# Side-chain swaps in a minibinder for a Uma2 family endonuclease

This site asks a binder to satisfy two kinds of chemistry at once. A helical patch carries aromatic and aliphatic side chains, while the neighboring strands and loops offer backbone hydrogen bonds, hydroxyls and charges. The target is a Uma2 family endonuclease from Sedimentibacter, possibly a single domain of it. All structures and binding effects here are computed, and none has been tested experimentally.

Target sequence: MSEIQDKKHITINEFYKIDFEDGFIYELIDGIVCMSKPNIEHQRISGKIIRKFGDYFDNTECEPLQEIEVKLKEDILVPDISVICDDSNFSEQRYNGAPTIVLEILSPSTTHTDLFTKLYKYEVSGVNEYWIISPKGRTVTIHNFKERTVTVYDETETAKSEIFDGLELKLTDIF

Starting binder, 74 residues: EKFRYAVFEFRSAKDGERYLLILVYYDGEFRVYVIPINAKDKRVNLDNIEADLSVLSDEDLKYVEEAMEELKKL

Structure prediction before any mutation:
């Protein structure tokens, strides 16, 4: 049963006032504070991806960023990687609006949220591509929200963005 | 009109192969698409999904029913 019970719902303003413990990632999703800490495998994969995205976006108008706060309506999300192409929506602490690309790396504790709740929220907010990296399945799935397509790449393939020509991720390099 | 979907991997108990399951909820109806992970063309247009449930075991179908309930909540 995935029913939420006895959890305190808070506002964004209340979320911003919480003195969170260091070393964890905190999100506000439908008024509920969600805490996580990526394991080493997750961080290794994230590091490999950010280096490839960094090389691609270098000297462009876009930048890939790790673990920034993204404000979508009343939610505060922290994607593993966000590609930001419009820097006019930054505040001091977070990006206010939908990144162009969001990338999440699945873990046992976050898989349900990434596949259902966050997929929906990223789609309705205006994200263009949502990349889901499955370490267990050794796959990358790319959701193109604008074209309403889904493409899966297995561990022998190269995942390719449909909105950034030449942005690719060879799966043997990250798994 | 609410369009919602989920995509997840599974290994079929019937043949041991890996598949991608795409579950679409629109206008009160569900559509399910299953594609082998090693298929040559794995780009799926969500507006033109045709169901093929032949590779799903009873256990797989139970998981799909749970996912359907999650999509309704969104």

Each variant makes its swaps in the working design, the best binder so far, and is compared with it. Interface residues numbered above 100 belong to the target.

## Tryptophan in place of Tyr5

With this swap, predicted binding weakens. Tyr5, in the binder's first strand, packs against target Leu119, His143 and Val150 and hydrogen-bonds to His143. Tryptophan keeps that bond and Leu119, but trades the other packing for Glu123 and Phe145. The larger ring may fit less well between helix and sheet.

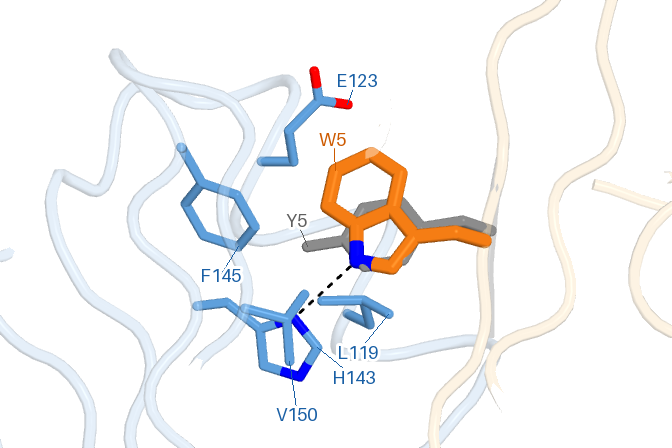
Tryptophan (orange) in place of Tyr5 (gray), with target Leu119, His143 and Val150 (blue). Each close-up shows one of several predicted models, with close polar atoms joined by dashes; the text follows the consensus of the predictions, so the two can differ.

## Histidine in place of Lys73

Where this swap is made, modeled affinity is preserved. Neither side chain makes steady target contact from this spot on the binder's helix, which probably explains the indifference. Lysine stays.

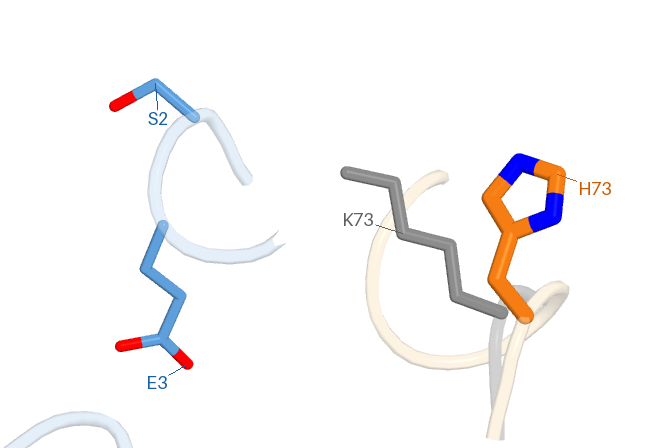
Histidine in place of Lys73, with target Ser2 and Glu3.

## Alanine in place of Val7

This swap is predicted to enhance affinity. Val7, in the first strand, packs against target His143 and Val150, whereas alanine only grazes them, Leu115 and Leu119. The contacts do not explain the gain, though a smaller side chain might relieve crowding. Ala7 joins the working design.

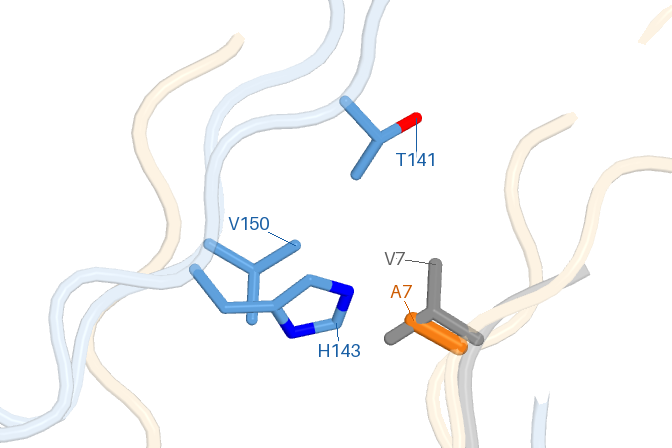
Alanine in place of Val7, with target Thr141, His143 and Val150.

## Valine in place of Ile35, isoleucine in place of Glu70

Carrying these swaps, the variant is predicted to be a stronger binder. Position 35, in the third strand, has no steady target contact either way. On the helix, Ile70 gives up glutamate's hydrogen bond and packing with target His112 but still meets Phe116. A nonpolar neighbor may suit that ring better than a carboxylate, although neither swap is tested alone. Both carry forward.

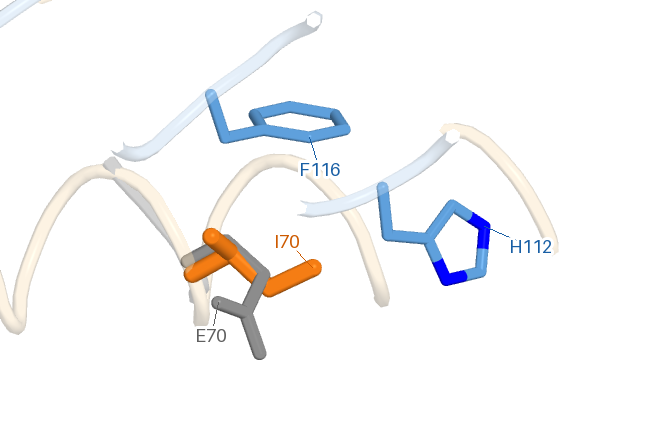
Isoleucine in place of Glu70, with target His112 and Phe116.

## Glutamate in place of Tyr26, isoleucine in place of Leu74

With this pair, predicted binding holds steady. Tyr26, in the second strand, has no steady target contact, and glutamate only brushes target Arg148. At the binder's C-terminus, isoleucine rests on target Tyr120 just as leucine does. Neither swap is kept.

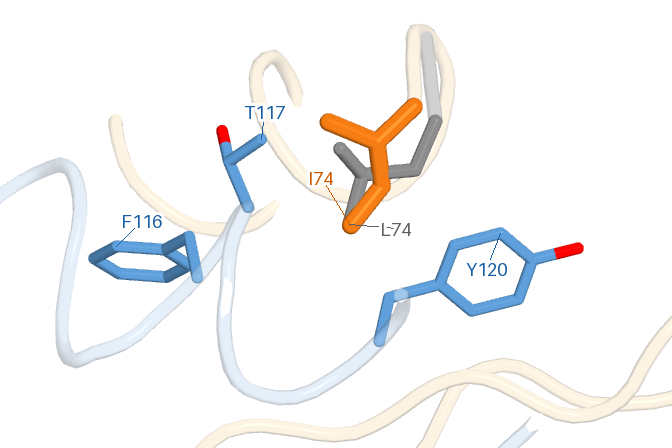
Isoleucine in place of Leu74, with target Phe116, Thr117 and Tyr120.

## Serine in place of Arg18, phenylalanine in place of Leu46

Where these swaps are made, computed affinity falls sharply. Arg18, in the second strand, hydrogen-bonds to the target's Gly137 backbone and forms a salt bridge with Glu155; short, neutral serine does neither. Phe46 retains the loop leucine's backbone bond to Arg148 and packing on Arg148 and Val150. Losing arginine is a plausible cause, but the effects are not separated.

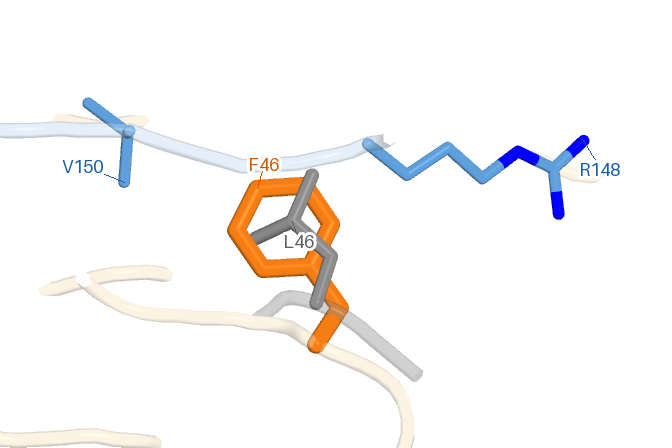
Phenylalanine in place of Leu46, with target Arg148 and Val150.

## Isoleucine in place of Leu74

This swap alone is predicted to preserve affinity. Isoleucine keeps target Tyr120 and also reaches Phe116, so the terminus seems to accept either aliphatic shape. Leucine stays.

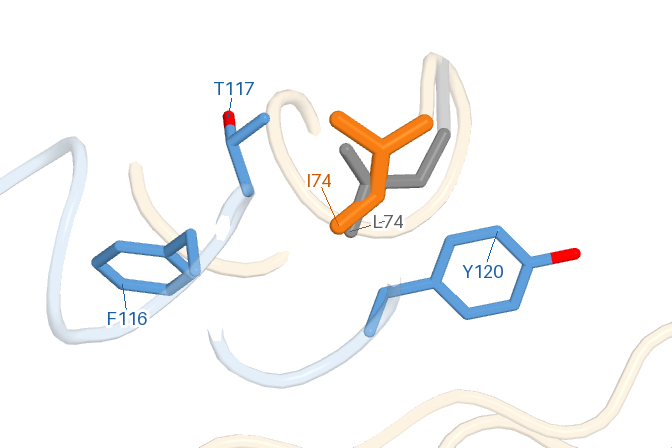
Isoleucine in place of Leu74, with target Phe116, Thr117 and Tyr120.

## Aspartate in place of Phe3, phenylalanine in place of Leu46

Carrying this pair, the variant is predicted to be a weaker binder. Near the N-terminus, aspartate replaces ring packing on target Arg148 with a salt bridge. Binder Lys2 pairs with target Glu123 but also approaches the like-charged Arg148. Phe46 again keeps leucine's contacts, while Tyr5 loses Val150. The new, probably exposed ion pairs may not repay the lost packing.

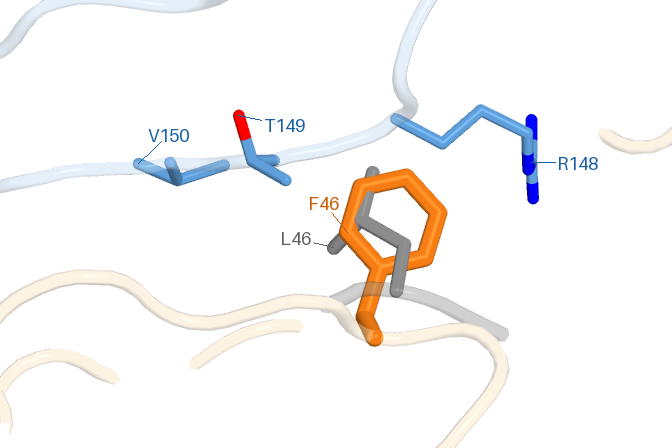
Phenylalanine in place of Leu46, with target Arg148, Thr149 and Val150.

## Histidine in place of Tyr5, alanine in place of Leu20

With these swaps, predicted binding weakens. Histidine keeps target Leu119, Phe145 and the His143 hydrogen bond, but stops packing on His143 and Val150. Ala20, in the second strand, still touches Val152, while binder Lys42 loses its hold on Val152 and Asp154. Either smaller side chain could leave the interface underfilled.

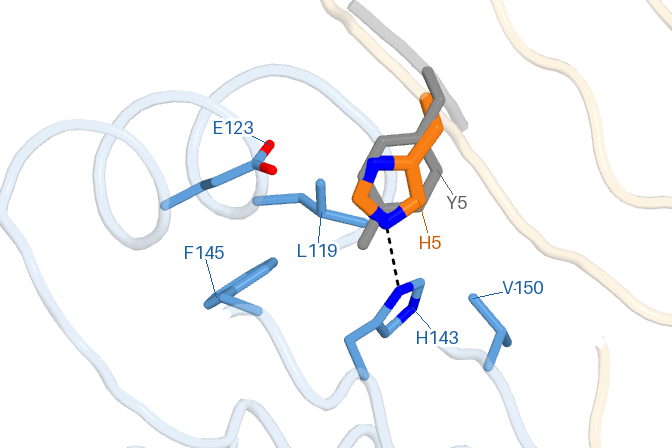
Histidine in place of Tyr5, with target Leu119, His143, Phe145 and Val150.

## Valine in place of both Tyr5 and Arg18

Where both swaps are made, modeled affinity drops steeply, and no reliable bound arrangement emerges. Valine cannot reproduce tyrosine's hydrogen bond to target His143 or arginine's salt bridge to Glu155. Removing both anchors may be too much, but the new contacts are unknown.

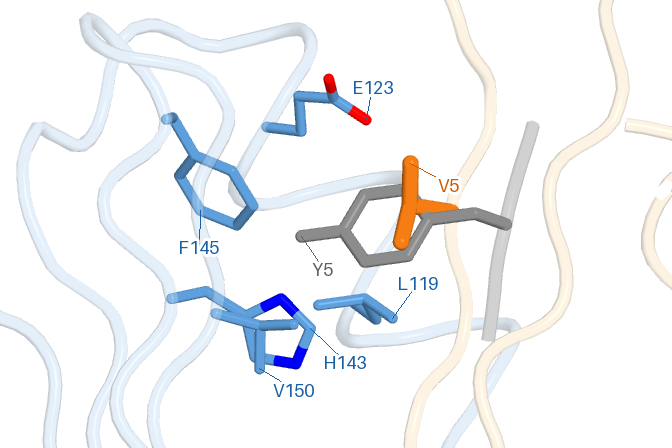
Valine in place of Tyr5, with target Leu119, His143, Phe145 and Val150.

## Tryptophan in place of Lys42, asparagine in place of Arg43

This pair is predicted to reduce affinity greatly, and the variant cannot be placed on the target with confidence. Lys42, in a loop, forms salt bridges with target Asp154 and Glu157. Arg43, in the fourth strand, pairs with Glu162 and lies against Thr149 and Thr151. Neutral replacements presumably forfeit the attraction to this acidic patch.

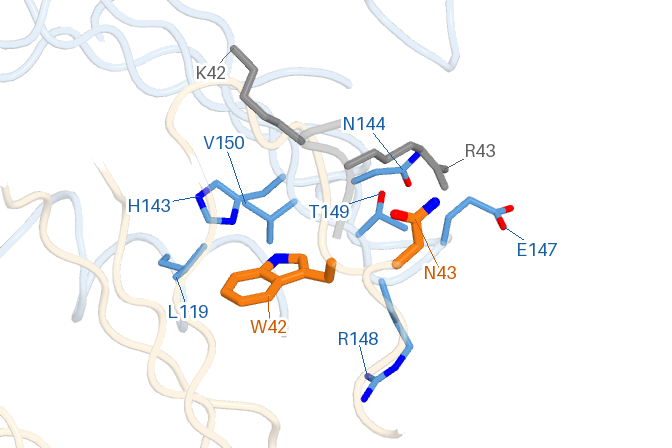
Tryptophan and asparagine in place of Lys42 and Arg43, laid onto the earlier design's pose, with target Glu147, Arg148, Thr149 and Val150.

## Valine in place of Phe8, leucine in place of Ala67

Carrying these swaps, the variant is predicted to be a stronger binder. Strand position 8 and helix position 67 both keep target Phe116 and now also pack against His112. Binder Tyr63 gains packing and a hydrogen bond with His112, and Ile70 reaches Thr113. Shrinking one side chain while enlarging the other may fit the target helix better. The credit belongs to the pair, and both carry forward.

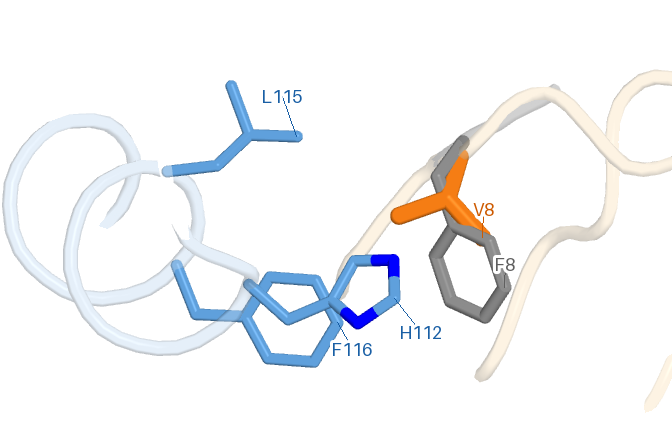
Valine in place of Phe8, with target His112, Leu115 and Phe116.

## Tyrosine in place of Leu46, methionine in place of Leu71

With this pair, predicted binding weakens. Tyr46 keeps its contacts with target Arg148 but shifts from Val150 to Thr149. Met71, on the helix, packs on Phe116 as leucine does. Elsewhere, Tyr5 loses Val150 and Tyr63 loses its His112 hydrogen bond, suggesting that one or both swaps disturb their neighbors.

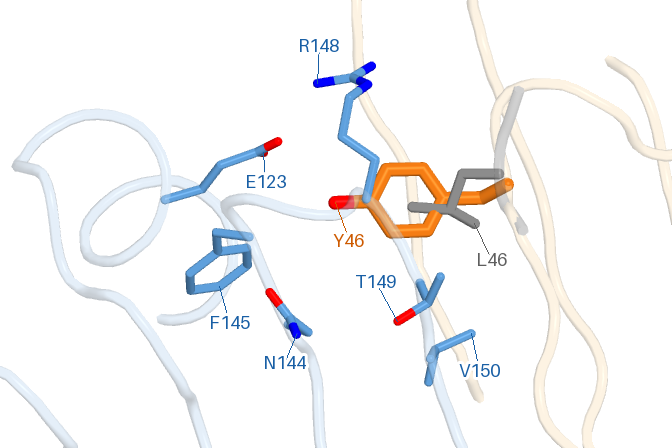
Tyrosine in place of Leu46, with target Arg148, Thr149 and Val150.

## Valine in place of Asn45, isoleucine in place of Leu74

Where these swaps are made, computed affinity is preserved. In the fourth strand, valine packs on target Thr149, which asparagine only skims. Ile74 adds Tyr120 to leucine's Phe116 and Thr117. The extra packing brings no clear benefit, and neither swap is kept.

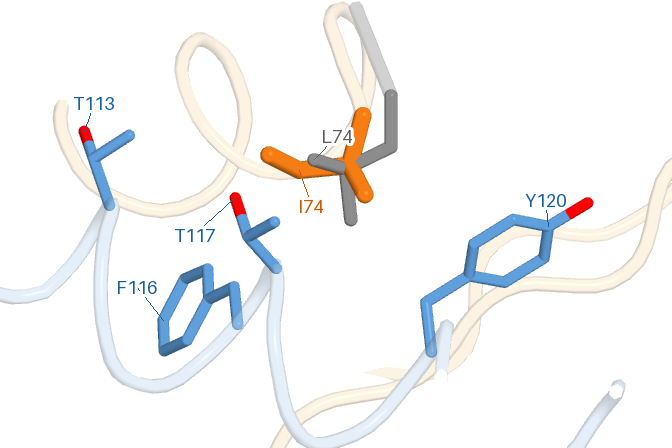
Isoleucine in place of Leu74, with target Thr113, Phe116, Thr117 and Tyr120.

## Aspartate in place of Leu46, tryptophan in place of Leu67

This pair is predicted to reduce affinity. Despite the nearby positive charge of target Arg148, aspartate makes no steady contact, losing leucine's packing and backbone bond. Trp67 keeps Phe116 but loses His112. Either loss could contribute.

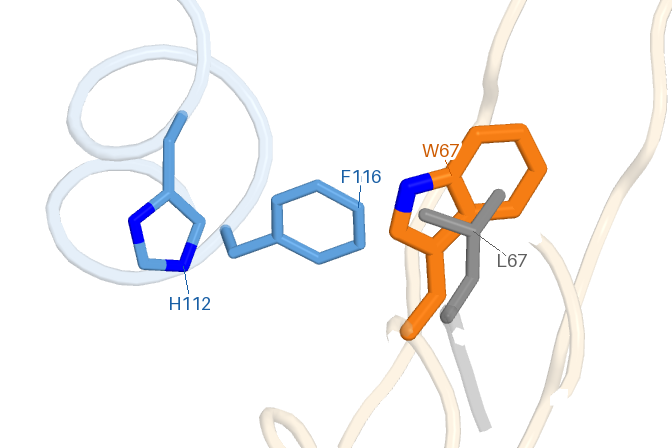
Tryptophan in place of Leu67, with target His112 and Phe116.

## Methionine in place of Phe3, leucine in place of Tyr5

Carrying these swaps, the variant is predicted to be a weaker binder. Methionine still lies against target Arg148. Leucine keeps packing on Leu119 and His143 but loses Phe145, Val150 and the hydrogen bond. Reduced reach at position 5 is a likely contributor, though methionine's share is unknown.

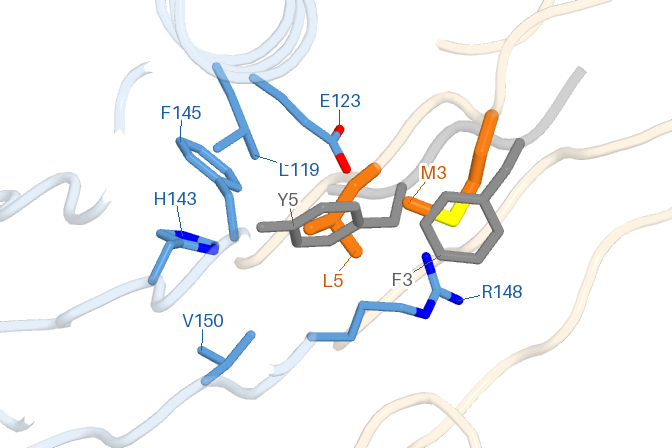
Methionine and leucine in place of Phe3 and Tyr5, with target Leu119, His143, Phe145, Arg148 and Val150.

## Valine in place of Ile37, tyrosine in place of Arg43

With this pair, predicted binding weakens. Val37, in a loop, retains isoleucine's packing on target Val152 and Asp154. Tyr43 keeps Thr149 but loses Thr151 and the Glu162 salt bridge, while neighboring Lys42 loses its bridge to Asp154. Poorer charge pairing is a plausible explanation.

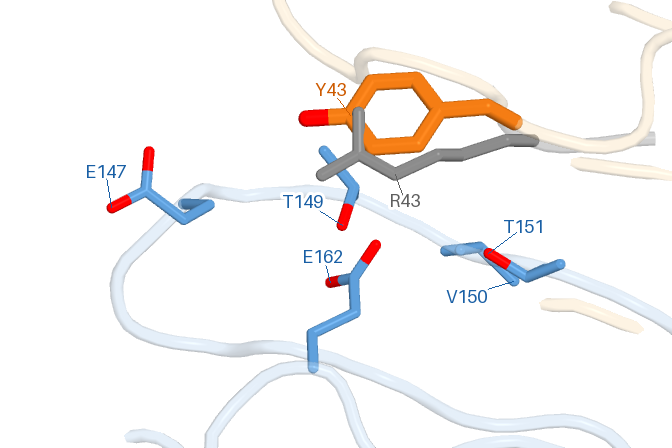
Tyrosine in place of Arg43, with target Thr149, Thr151 and Glu162.

## The final design

The best design carries Ala7, Val8, Val35, Leu67 and Ile70. It is predicted to bind far better than the starting binder, with a confidently modeled interface.

Final sequence: EKFRYAAVEFRSAKDGERYLLILVYYDGEFRVYVVPINAKDKRVNLDNIEADLSVLSDEDLKYVEELMEILKKL

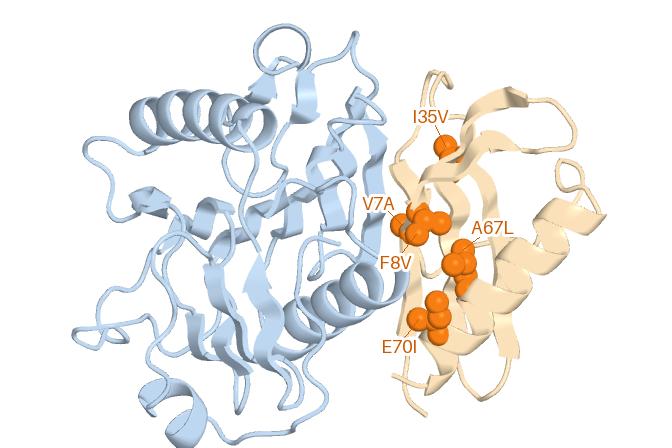
The final complex, with the target pale blue, the binder pale orange and side chains that differ from the start as orange spheres.

## What this target wants

Against the target helix around His112 and Phe116, the predictions favor aliphatic packing from binder Val8, Leu67, Ile70 and Leu71, with Tyr63 supplying a hydrogen bond. Position 7 does better with alanine than valine, and position 74 accepts leucine or isoleucine.

Between the target's helix and sheet, they favor tyrosine at binder position 5, which both contacts Val150 and hydrogen-bonds to His143. Along the sheet, Val44 and Leu46 provide backbone bonds, Glu9 bonds to target Ser134 and Thr139, and Phe3 and Asp47 meet Arg148. The target's acidic loops appear to want long, positive side chains: Arg18, Lys42 and Arg43.

The predictions argue against neutralizing those charges, resizing Tyr5, or putting a ring or an acid in place of Leu46, although most of that evidence comes from paired swaps. Added contacts alone do not guarantee better predicted binding.